# Mutating a nanobody against a bacteriophage protein

The target is a bacteriophage protein: MNVVPITGRRPEEHPKATHLPLCTVLTPELARCLEAVNSATRALRQARIPIEQTSVLDRRLFIREEDSLRLHRHFRKAIRGIRQTTYGMVTVHVVSLLDVDVAWTTPVKEQDQ

The starting nanobody, numbered sequentially rather than by an antibody scheme: QVQLVESGGGLVQAGGSLRLSCAASERTFSIIMMGWFRQAPGKEREFVAAIGGSGRVTDYADSVKGRFTISRDNNKNTISLQMNSLKPEDTAVYYCAAEVYEIVGGESRIDWHWGQGTQVTVSS

Computed backbone of the complex, before any changes:
Amino acid sequence: MNVVPITGRRPEEHPKATHLPLCTVLTPELARCLEAVNSATRALRQARIPIEQTSVLDRRLFIREEDSLRLHRHFRKAIRGIRQTTYGMVTVHVVSLLDVDVAWTTPVKEQDQ
Amino acid sequence: QVQLVESGGGLVQAGGSLRLSCAASERTFSIIMMGWFRQAPGKEREFVAAIGGSGRVTDYADSVKGRFTISRDNNKNTISLQMNSLKPEDTAVYYCAAEVYEIVGGESRIDWHWGQGTQVTVSS
């Protein structure tokens, strides 16, 4: 059966994630996520960029806004994309690199619109 | 094409001050970051200071914290580096650099650009 993408719903909007089945083996998809996240974590720590939060299944590492320039400088050759999305009063900035997303948030300023 | 033009270099006695400026010539792009690097004779180019496109975030090398201040001027694609309490160890060619975001043919790309450099010499 072909899996049809769910285009209107994202895990970020719904805190309930699909639970992995109880099993005795690591799935290939989870193994790839763990490998990418662990590798990116080591690289960020070597660049003195603290990680505030990790979402392994989303391959996303959250950092402080104050470290975003250090991220850009140290990983400039590895960056594959940049995007941002506003959710109510918060804007999430995302940089894609090293098979993961690295993200931080900023508040939405009411008078800057 | 982004062109970066540095100015403000020169000769100054130890303990003195200089102010460097760098202007980006075009506005067909979004600046992610601008900053300064330096290269002393016989050494590798090293990071000095950077400021983000919004001006909210700055970053400094440990060797210059507290003495150097990076800022953006007049809502232009221009940055300045105020260098105070200069030491002979600060003698170098100072290069302006910019990271820019462009959309070319519907695809995003991130490019880095460098200036030609300006000499700063600090005599004892």
């Amino acid at each position: 059966m072909n899996v049809v993408p769910i285009t209107g719903r994202r895990p970020e909007e719904h805190p309930k994630a699909t639970h992995l089945p109880l099993c005795t083996v690591l799935t290939p998809e989870l193994a790839r996520c763990l490998e990418a996240v662990n590798s990116a974590t080591r690289a960020l720590r070597q660049a003195r960029i603290p990680i505030e939060q990790t979402s392994v299944l989303d391959r996303r590492l959250f950092i402080r806004e104050e470290d975003s320039l250090r991220l850009h400088r140290h990983f400039r050759k590895a960056i594959r994309g940049i995007r941002q999305t506003t959710y109510g009063m918060v804007t999430v900035h995302v940089v894609s690199l090293l098979d993961v997303d690295v993200a931080w948030t900023t508040p939405v300023k009411e008078q800057d619109q | 094409q982004v062109q970066l033009v540095e100015s403000g270099g020169g000769l100054v006695q130890a303990g003195g001050s200089l102010r460097l400026s760098c202007a980006a010539s075009e506005r067909t792009f979004s600046i992610i970051m601008m900053g300064w690097f330096r290269q002393a004779p016989g050494k590798e180019r090293e990071f000095v200071a950077a400021i983000g496109g919004s001006g909210r975030v700055t970053d400094y090398a440990d060797s210059v914290k507290g003495r150097f201040t990076i800022s953006r001027d007049n809502n232009k694609n221009t940055i300045s580096l105020q260098m105070n309490s200069l030491k002979p160890e600060d003698t170098a060619v100072y290069y302006c650099a910019a990271e820019v975001y462009e959309i070319v043919g519907g695809e995003s790309r991130i490019d880095w650009h460098w200036g030609q450099g300006t000499q700063v010499t600090v005599s004892s």

All structures and outcomes here are a model's predictions, unverified by experiment.

## Trp112Glu

Q: What does Trp112Glu in the binder's CDR3 do?

A: It ranks worse than the starting design, our template. Trp112 lies against target Arg76. Glutamate could complement that charge, but the model cannot place this design reliably.

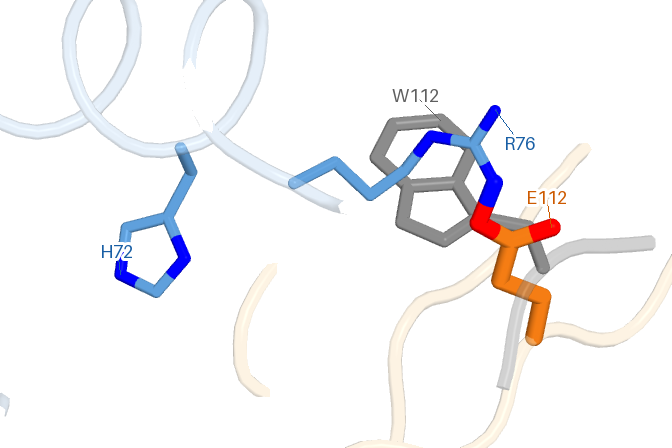
Trp112Glu near target His72 and Arg76, with the old side chain gray, the new one orange and target residues blue. These views use one predicted model apiece and draw its polar contacts as dashes; a bond that most other predictions lack is treated as absent in the text.

## Glu99Tyr + Arg109Gly

Q: How does Glu99Tyr + Arg109Gly, both in CDR3, fare?

A: Predicted affinity falls. In the template, Glu99 hydrogen-bonds to target His72, while binder Arg109 has no lasting partner. The new binding mode is uncertain, and neither mutation can be singled out.

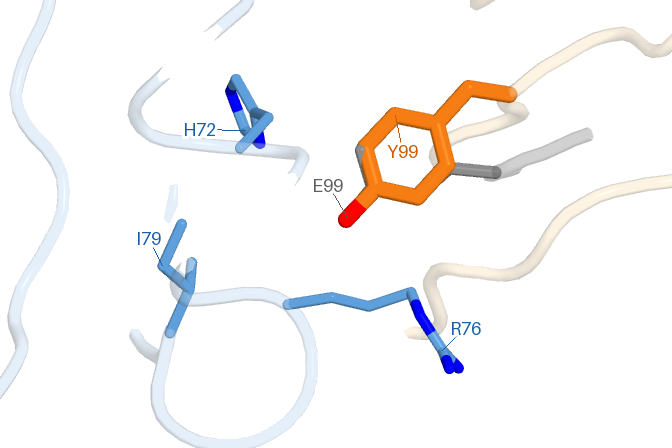
Glu99Tyr with target His72, Arg76 and Ile79.

## Arg56Ser

Q: What follows from Arg56Ser in CDR2?

A: The predicted effect is negative, with no dependable placement. Arg56 forms a salt bridge with target Glu65, which probably outweighs any repulsion from nearby target Lys109. Serine is short and uncharged.

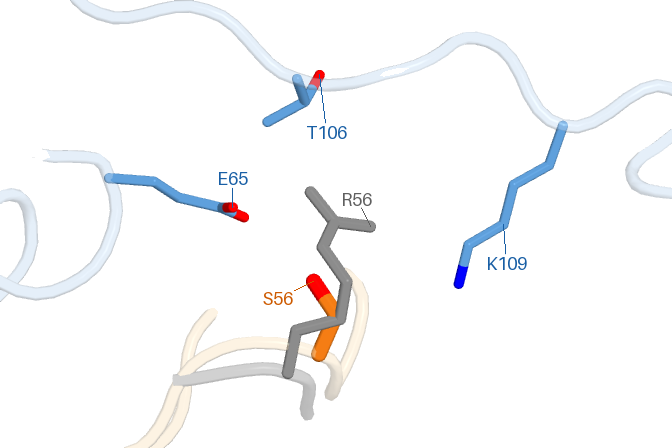
Arg56Ser with target Glu65, Thr106 and Lys109.

## Ile110Val + Trp112Val

Q: What about Ile110Val + Trp112Val in CDR3?

A: This design ranks far worse, and its position is unresolved. Ile110 meets target Ile79 and Ile82, and Trp112 meets Arg76. Shrinking both may remove too much contact from this template.

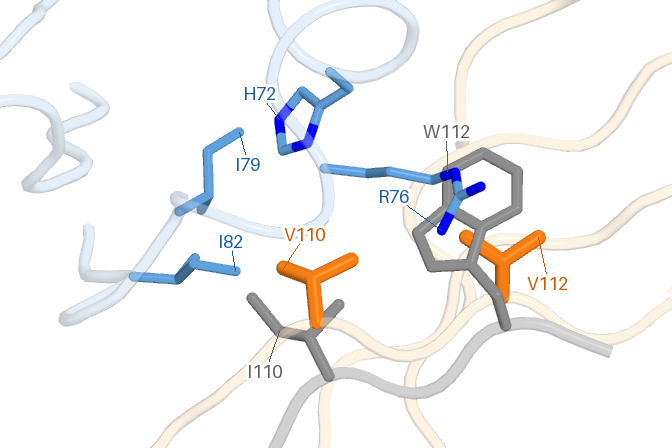
Ile110Val + Trp112Val with target Arg76, Ile79 and Ile82.

## Gly53Arg

Q: How does Gly53Arg in CDR2 compare?

A: Predicted affinity is much lower, and no convincing complex emerges. Gly53 has no regular target partner, so the contacts offer no explanation.

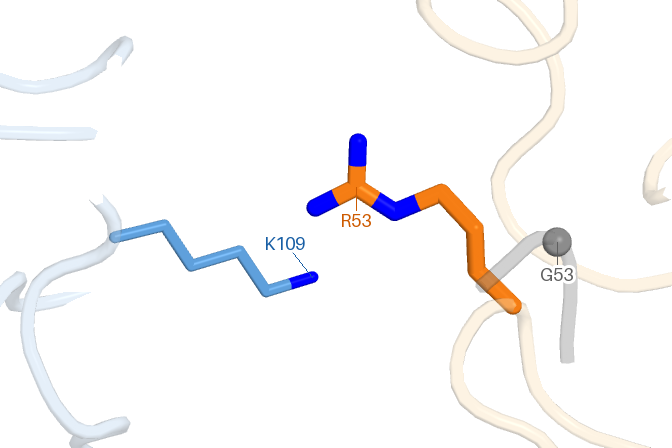
Gly53Arg with target Lys109.

## Ile32Pro

Q: What does Ile32Pro do in CDR1?

A: The predicted effect is strongly negative, leaving the binding mode unclear. Ile32 rests on target His72. Proline constrains the backbone and lacks an amide hydrogen, so it may distort the loop.

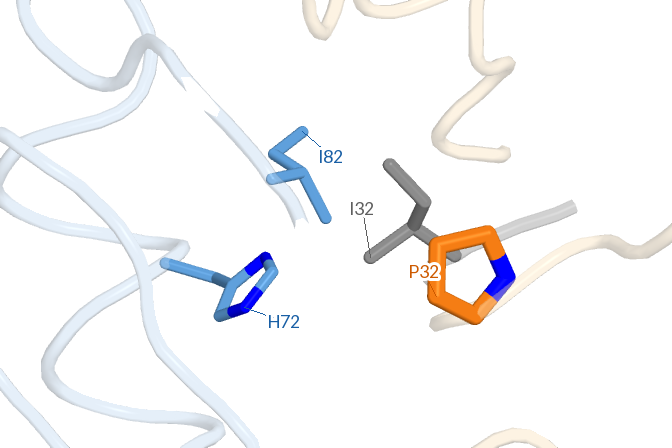
Ile32Pro with target His72 and Ile82.

## Gly53Arg + Glu99Tyr

Q: What happens with Gly53Arg + Glu99Tyr, in CDR2 and CDR3?

A: Predicted affinity rises, and this becomes the template. Tyr99 keeps a hydrogen bond to target His72, adds one to its backbone, and lays its ring against His72 and Arg76. Binder Ile110 now reaches Arg76 and Asp111 forms a salt bridge with it, while Trp112 slips away and Met33 leaves target Arg73.

Arg53 makes no consistent contact. Tyrosine evidently helps when Arg53 is present, but without a design carrying it alone, the gain over the start belongs to the pair.

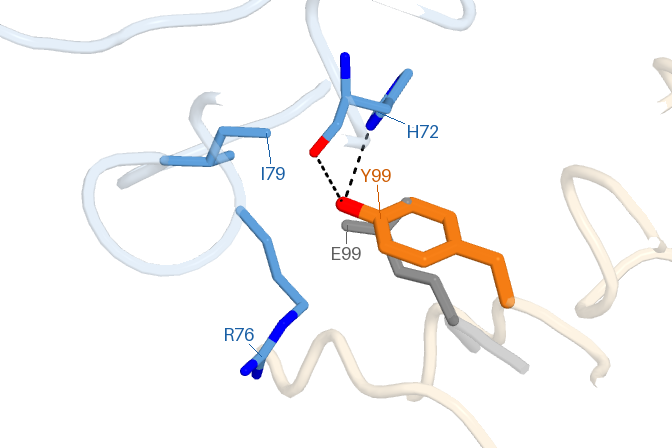
Glu99Tyr with target His72, Arg76 and Ile79.

## Val57Ala + Asp111Ser

Q: How does Val57Ala + Asp111Ser, in CDR2 and CDR3, rank?

A: Far worse. Val57 covers Glu65, Glu66 and Leu69 on the target helix, whereas alanine reaches only Leu69. Ser111 loses the salt bridge to target Arg76. Either loss could matter, and a new contact from binder Asp59 to Leu69 does not compensate.

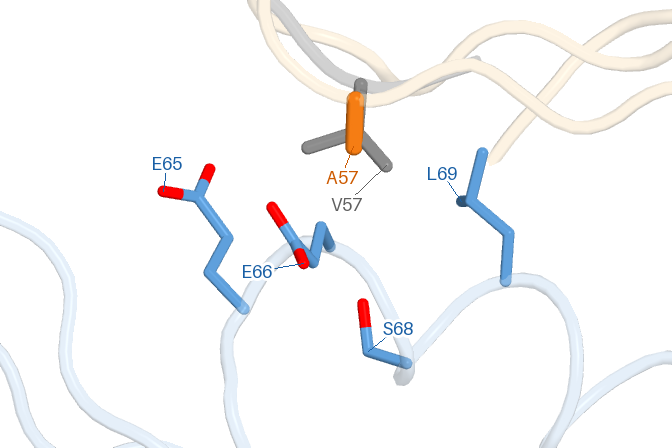
Val57Ala with target Glu65, Glu66 and Leu69.

## Arg109Gly

Q: What does Arg109Gly do by itself in CDR3?

A: Predicted affinity falls sharply. Neither residue touches the target consistently, so contacts do not account for it. Glycine's flexibility may loosen the loop.

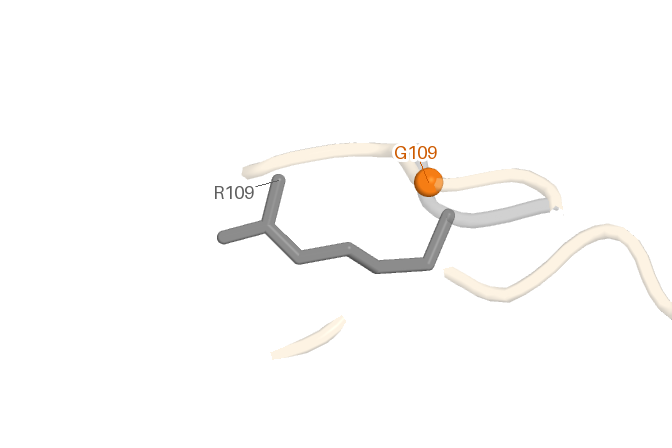
Arg109Gly, with no target residue near enough to draw.

## Asp59Lys

Q: What is the effect of Asp59Lys in CDR2?

A: The design ranks much worse and cannot be placed with confidence. Asp59 forms salt bridges with target Arg70 and Arg73. Lysine would probably turn that attraction into repulsion.

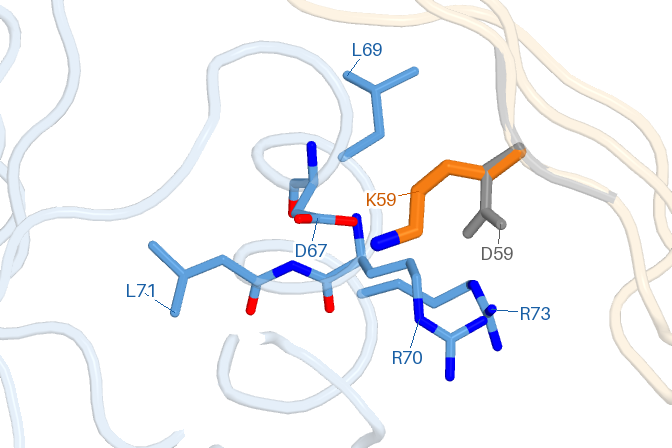
Asp59Lys, overlaid on the template's pose, with target Leu69, Arg70 and Arg73.

## Asp59Gln

Q: And Asp59Gln, at the same position?

A: Predicted affinity is far lower, again without a reliable complex. Glutamine can hydrogen-bond but cannot form salt bridges with the two target arginines, suggesting that the negative charge itself matters.

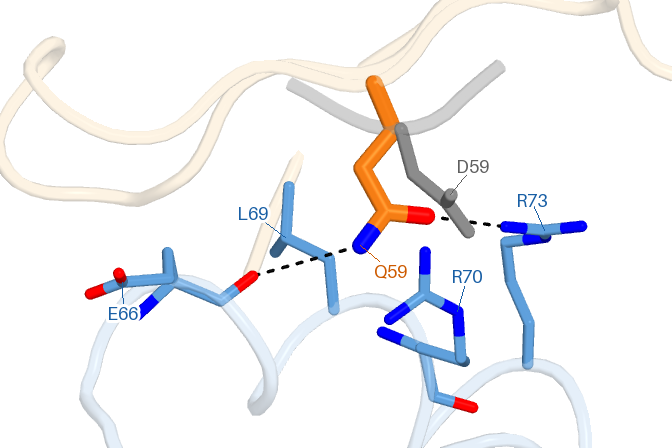
Asp59Gln with target Glu66, Arg70 and Arg73.

## Trp112Val

Q: How does Trp112Val in CDR3 fare?

A: The predicted effect is positive, making this the template. Trp112 now only grazes target Arg76, whereas valine sits against it. Binder Met33, Arg56 and Asp59 gain contacts with target Arg73, Pro107 and Leu69 respectively, although Tyr99 loses its hydrogen bonds and packing with His72. The smaller side chain may let the surfaces settle together differently.

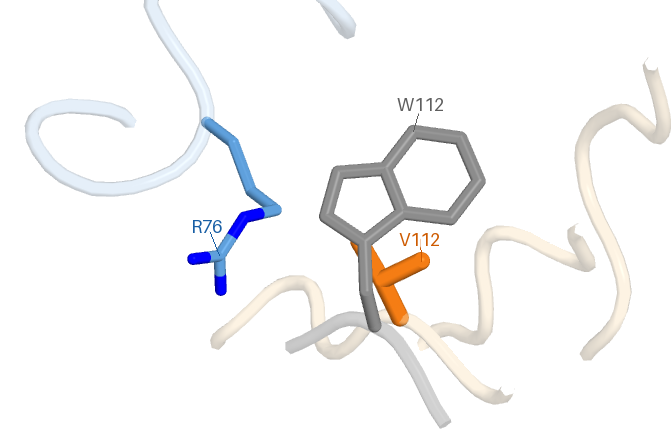
Trp112Val with target Arg76.

## Ile110Val

Q: What comes of Ile110Val in CDR3?

A: It ranks better and becomes the template. Valine gives up contact with target His72 and Ile82 but keeps Ile79 and Arg76, including a backbone hydrogen bond to the latter. Binder Tyr99 and Tyr101 now lean on His72, and Arg109 on target Arg80. Removing one carbon may make room for the rings.

The same two valines ranked far worse in the starting design, so their value appears to depend on Gly53Arg + Glu99Tyr.

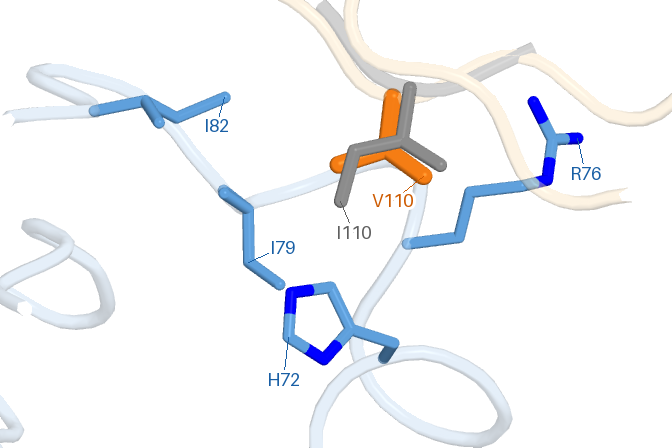
Ile110Val with target His72, Arg76, Ile79 and Ile82.

## Tyr101Phe

Q: What does Tyr101Phe change in CDR3?

A: Predicted affinity falls steeply. Tyr101 hydrogen-bonds to target His72 and touches both it and Ile82. Phenylalanine, lacking the hydroxyl, keeps only Ile82. Binder Tyr99 also leaves His72, and Arg56 leaves target Pro107, so the hydroxyl may steady more than its own ring.

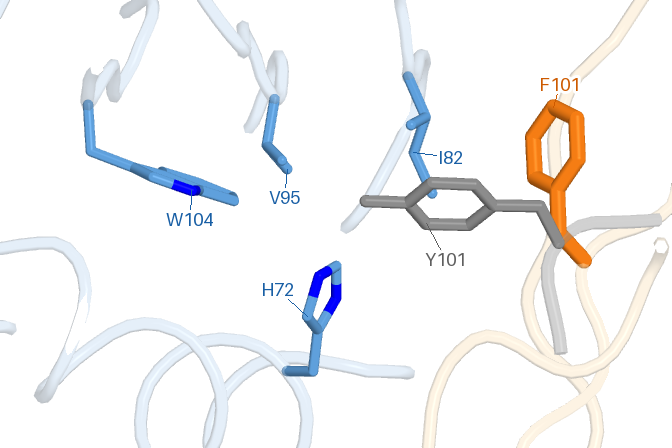
Tyr101Phe with target His72, Ile82, Val95 and Trp104.

## Thr58Ile

Q: How does Thr58Ile in CDR2 rank?

A: Much worse. Thr58 only brushes target Leu69, while Ile58 meets target Thr27 and Glu29 in a different binding mode. So slight an original contact does not explain the shift.

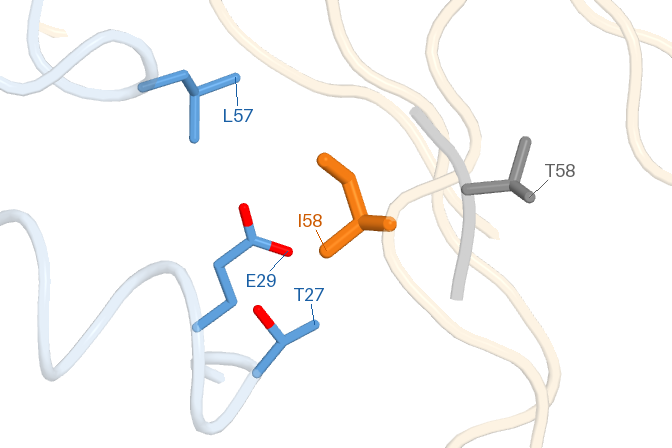
Thr58Ile with target Thr27, Glu29 and Leu57, the template overlaid on this design's pose.

## Asp59Pro

Q: What happens with Asp59Pro in CDR2?

A: The predicted effect is strongly negative. The salt bridges to target Arg70 and Arg73 vanish, and the binder repositions with proline against target Thr27. As with lysine and glutamine, the missing negative charge is a likely cause.

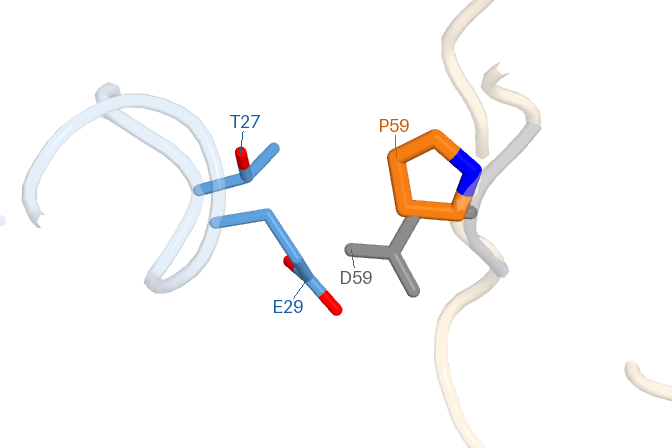
Asp59Pro with target Thr27 and Glu29, the template overlaid on this design's pose.

## Gly52Arg

Q: What about Gly52Arg in CDR2?

A: Predicted affinity is much lower. Gly52 just skims target Leu69, where arginine may not fit. The binder docks differently, with Arg52 touching target Leu57 and forming salt bridges with target Glu29 and Asp58. New salt bridges need not mean a better complex.

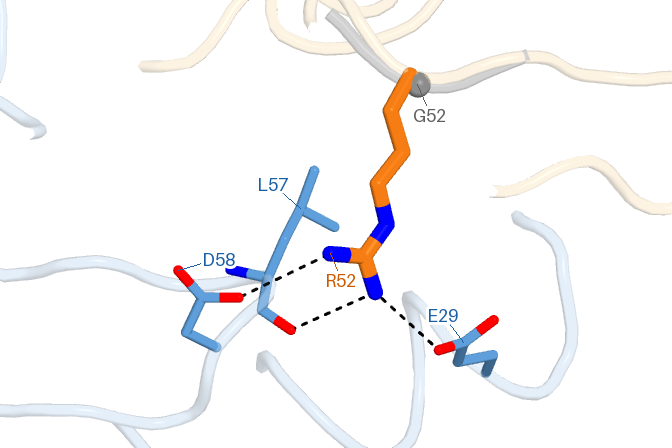
Gly52Arg with target Glu29, Leu57 and Asp58, the template overlaid on this design's pose.

## The resulting design

The best design carries Gly53Arg + Glu99Tyr + Ile110Val + Trp112Val. It ranks far better than the start, and its interface is predicted with confidence.

Its sequence: QVQLVESGGGLVQAGGSLRLSCAASERTFSIIMMGWFRQAPGKEREFVAAIGRSGRVTDYADSVKGRFTISRDNNKNTISLQMNSLKPEDTAVYYCAAYVYEIVGGESRVDVHWGQGTQVTVSS

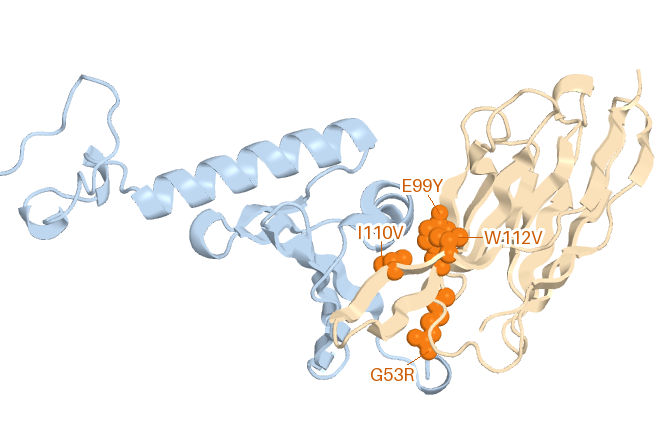
The whole final complex, with the target pale blue, the binder pale orange and the mutated side chains as orange spheres.

## What this target wants

The predictions favor a binder that covers the target's helical surface from Glu65 to Arg76, with complementary charges along it. Binder Asp59 pairs with Arg70 and Arg73, Asp111 with Arg76, and Arg56 with Glu65. Beyond the helix, binder Asp62 and Glu107 pair with target Arg48 and Arg80, though neither is tested by mutation.

Between the charges, the model favors close packing: binder Ile32, Met33 and Val57 along the helix, and framework Phe37 and Phe47 on target Arg73. Around target His72 and Arg76, it prefers tyrosines at binder positions 99 and 101, the latter with its hydrogen-bonding hydroxyl. Compact valines suit positions 110 and 112, but only show a benefit with Arg53 and Tyr99 in place.

In the binder, the predictions argue against removing the charge at 56 or 59, and against proline at 32, arginine at 52, isoleucine at 58 or glycine at 109. They also disfavor trimming Val57 and Asp111 together. Even positions with little direct contact can matter, and a mutation's predicted value can reverse when the template changes.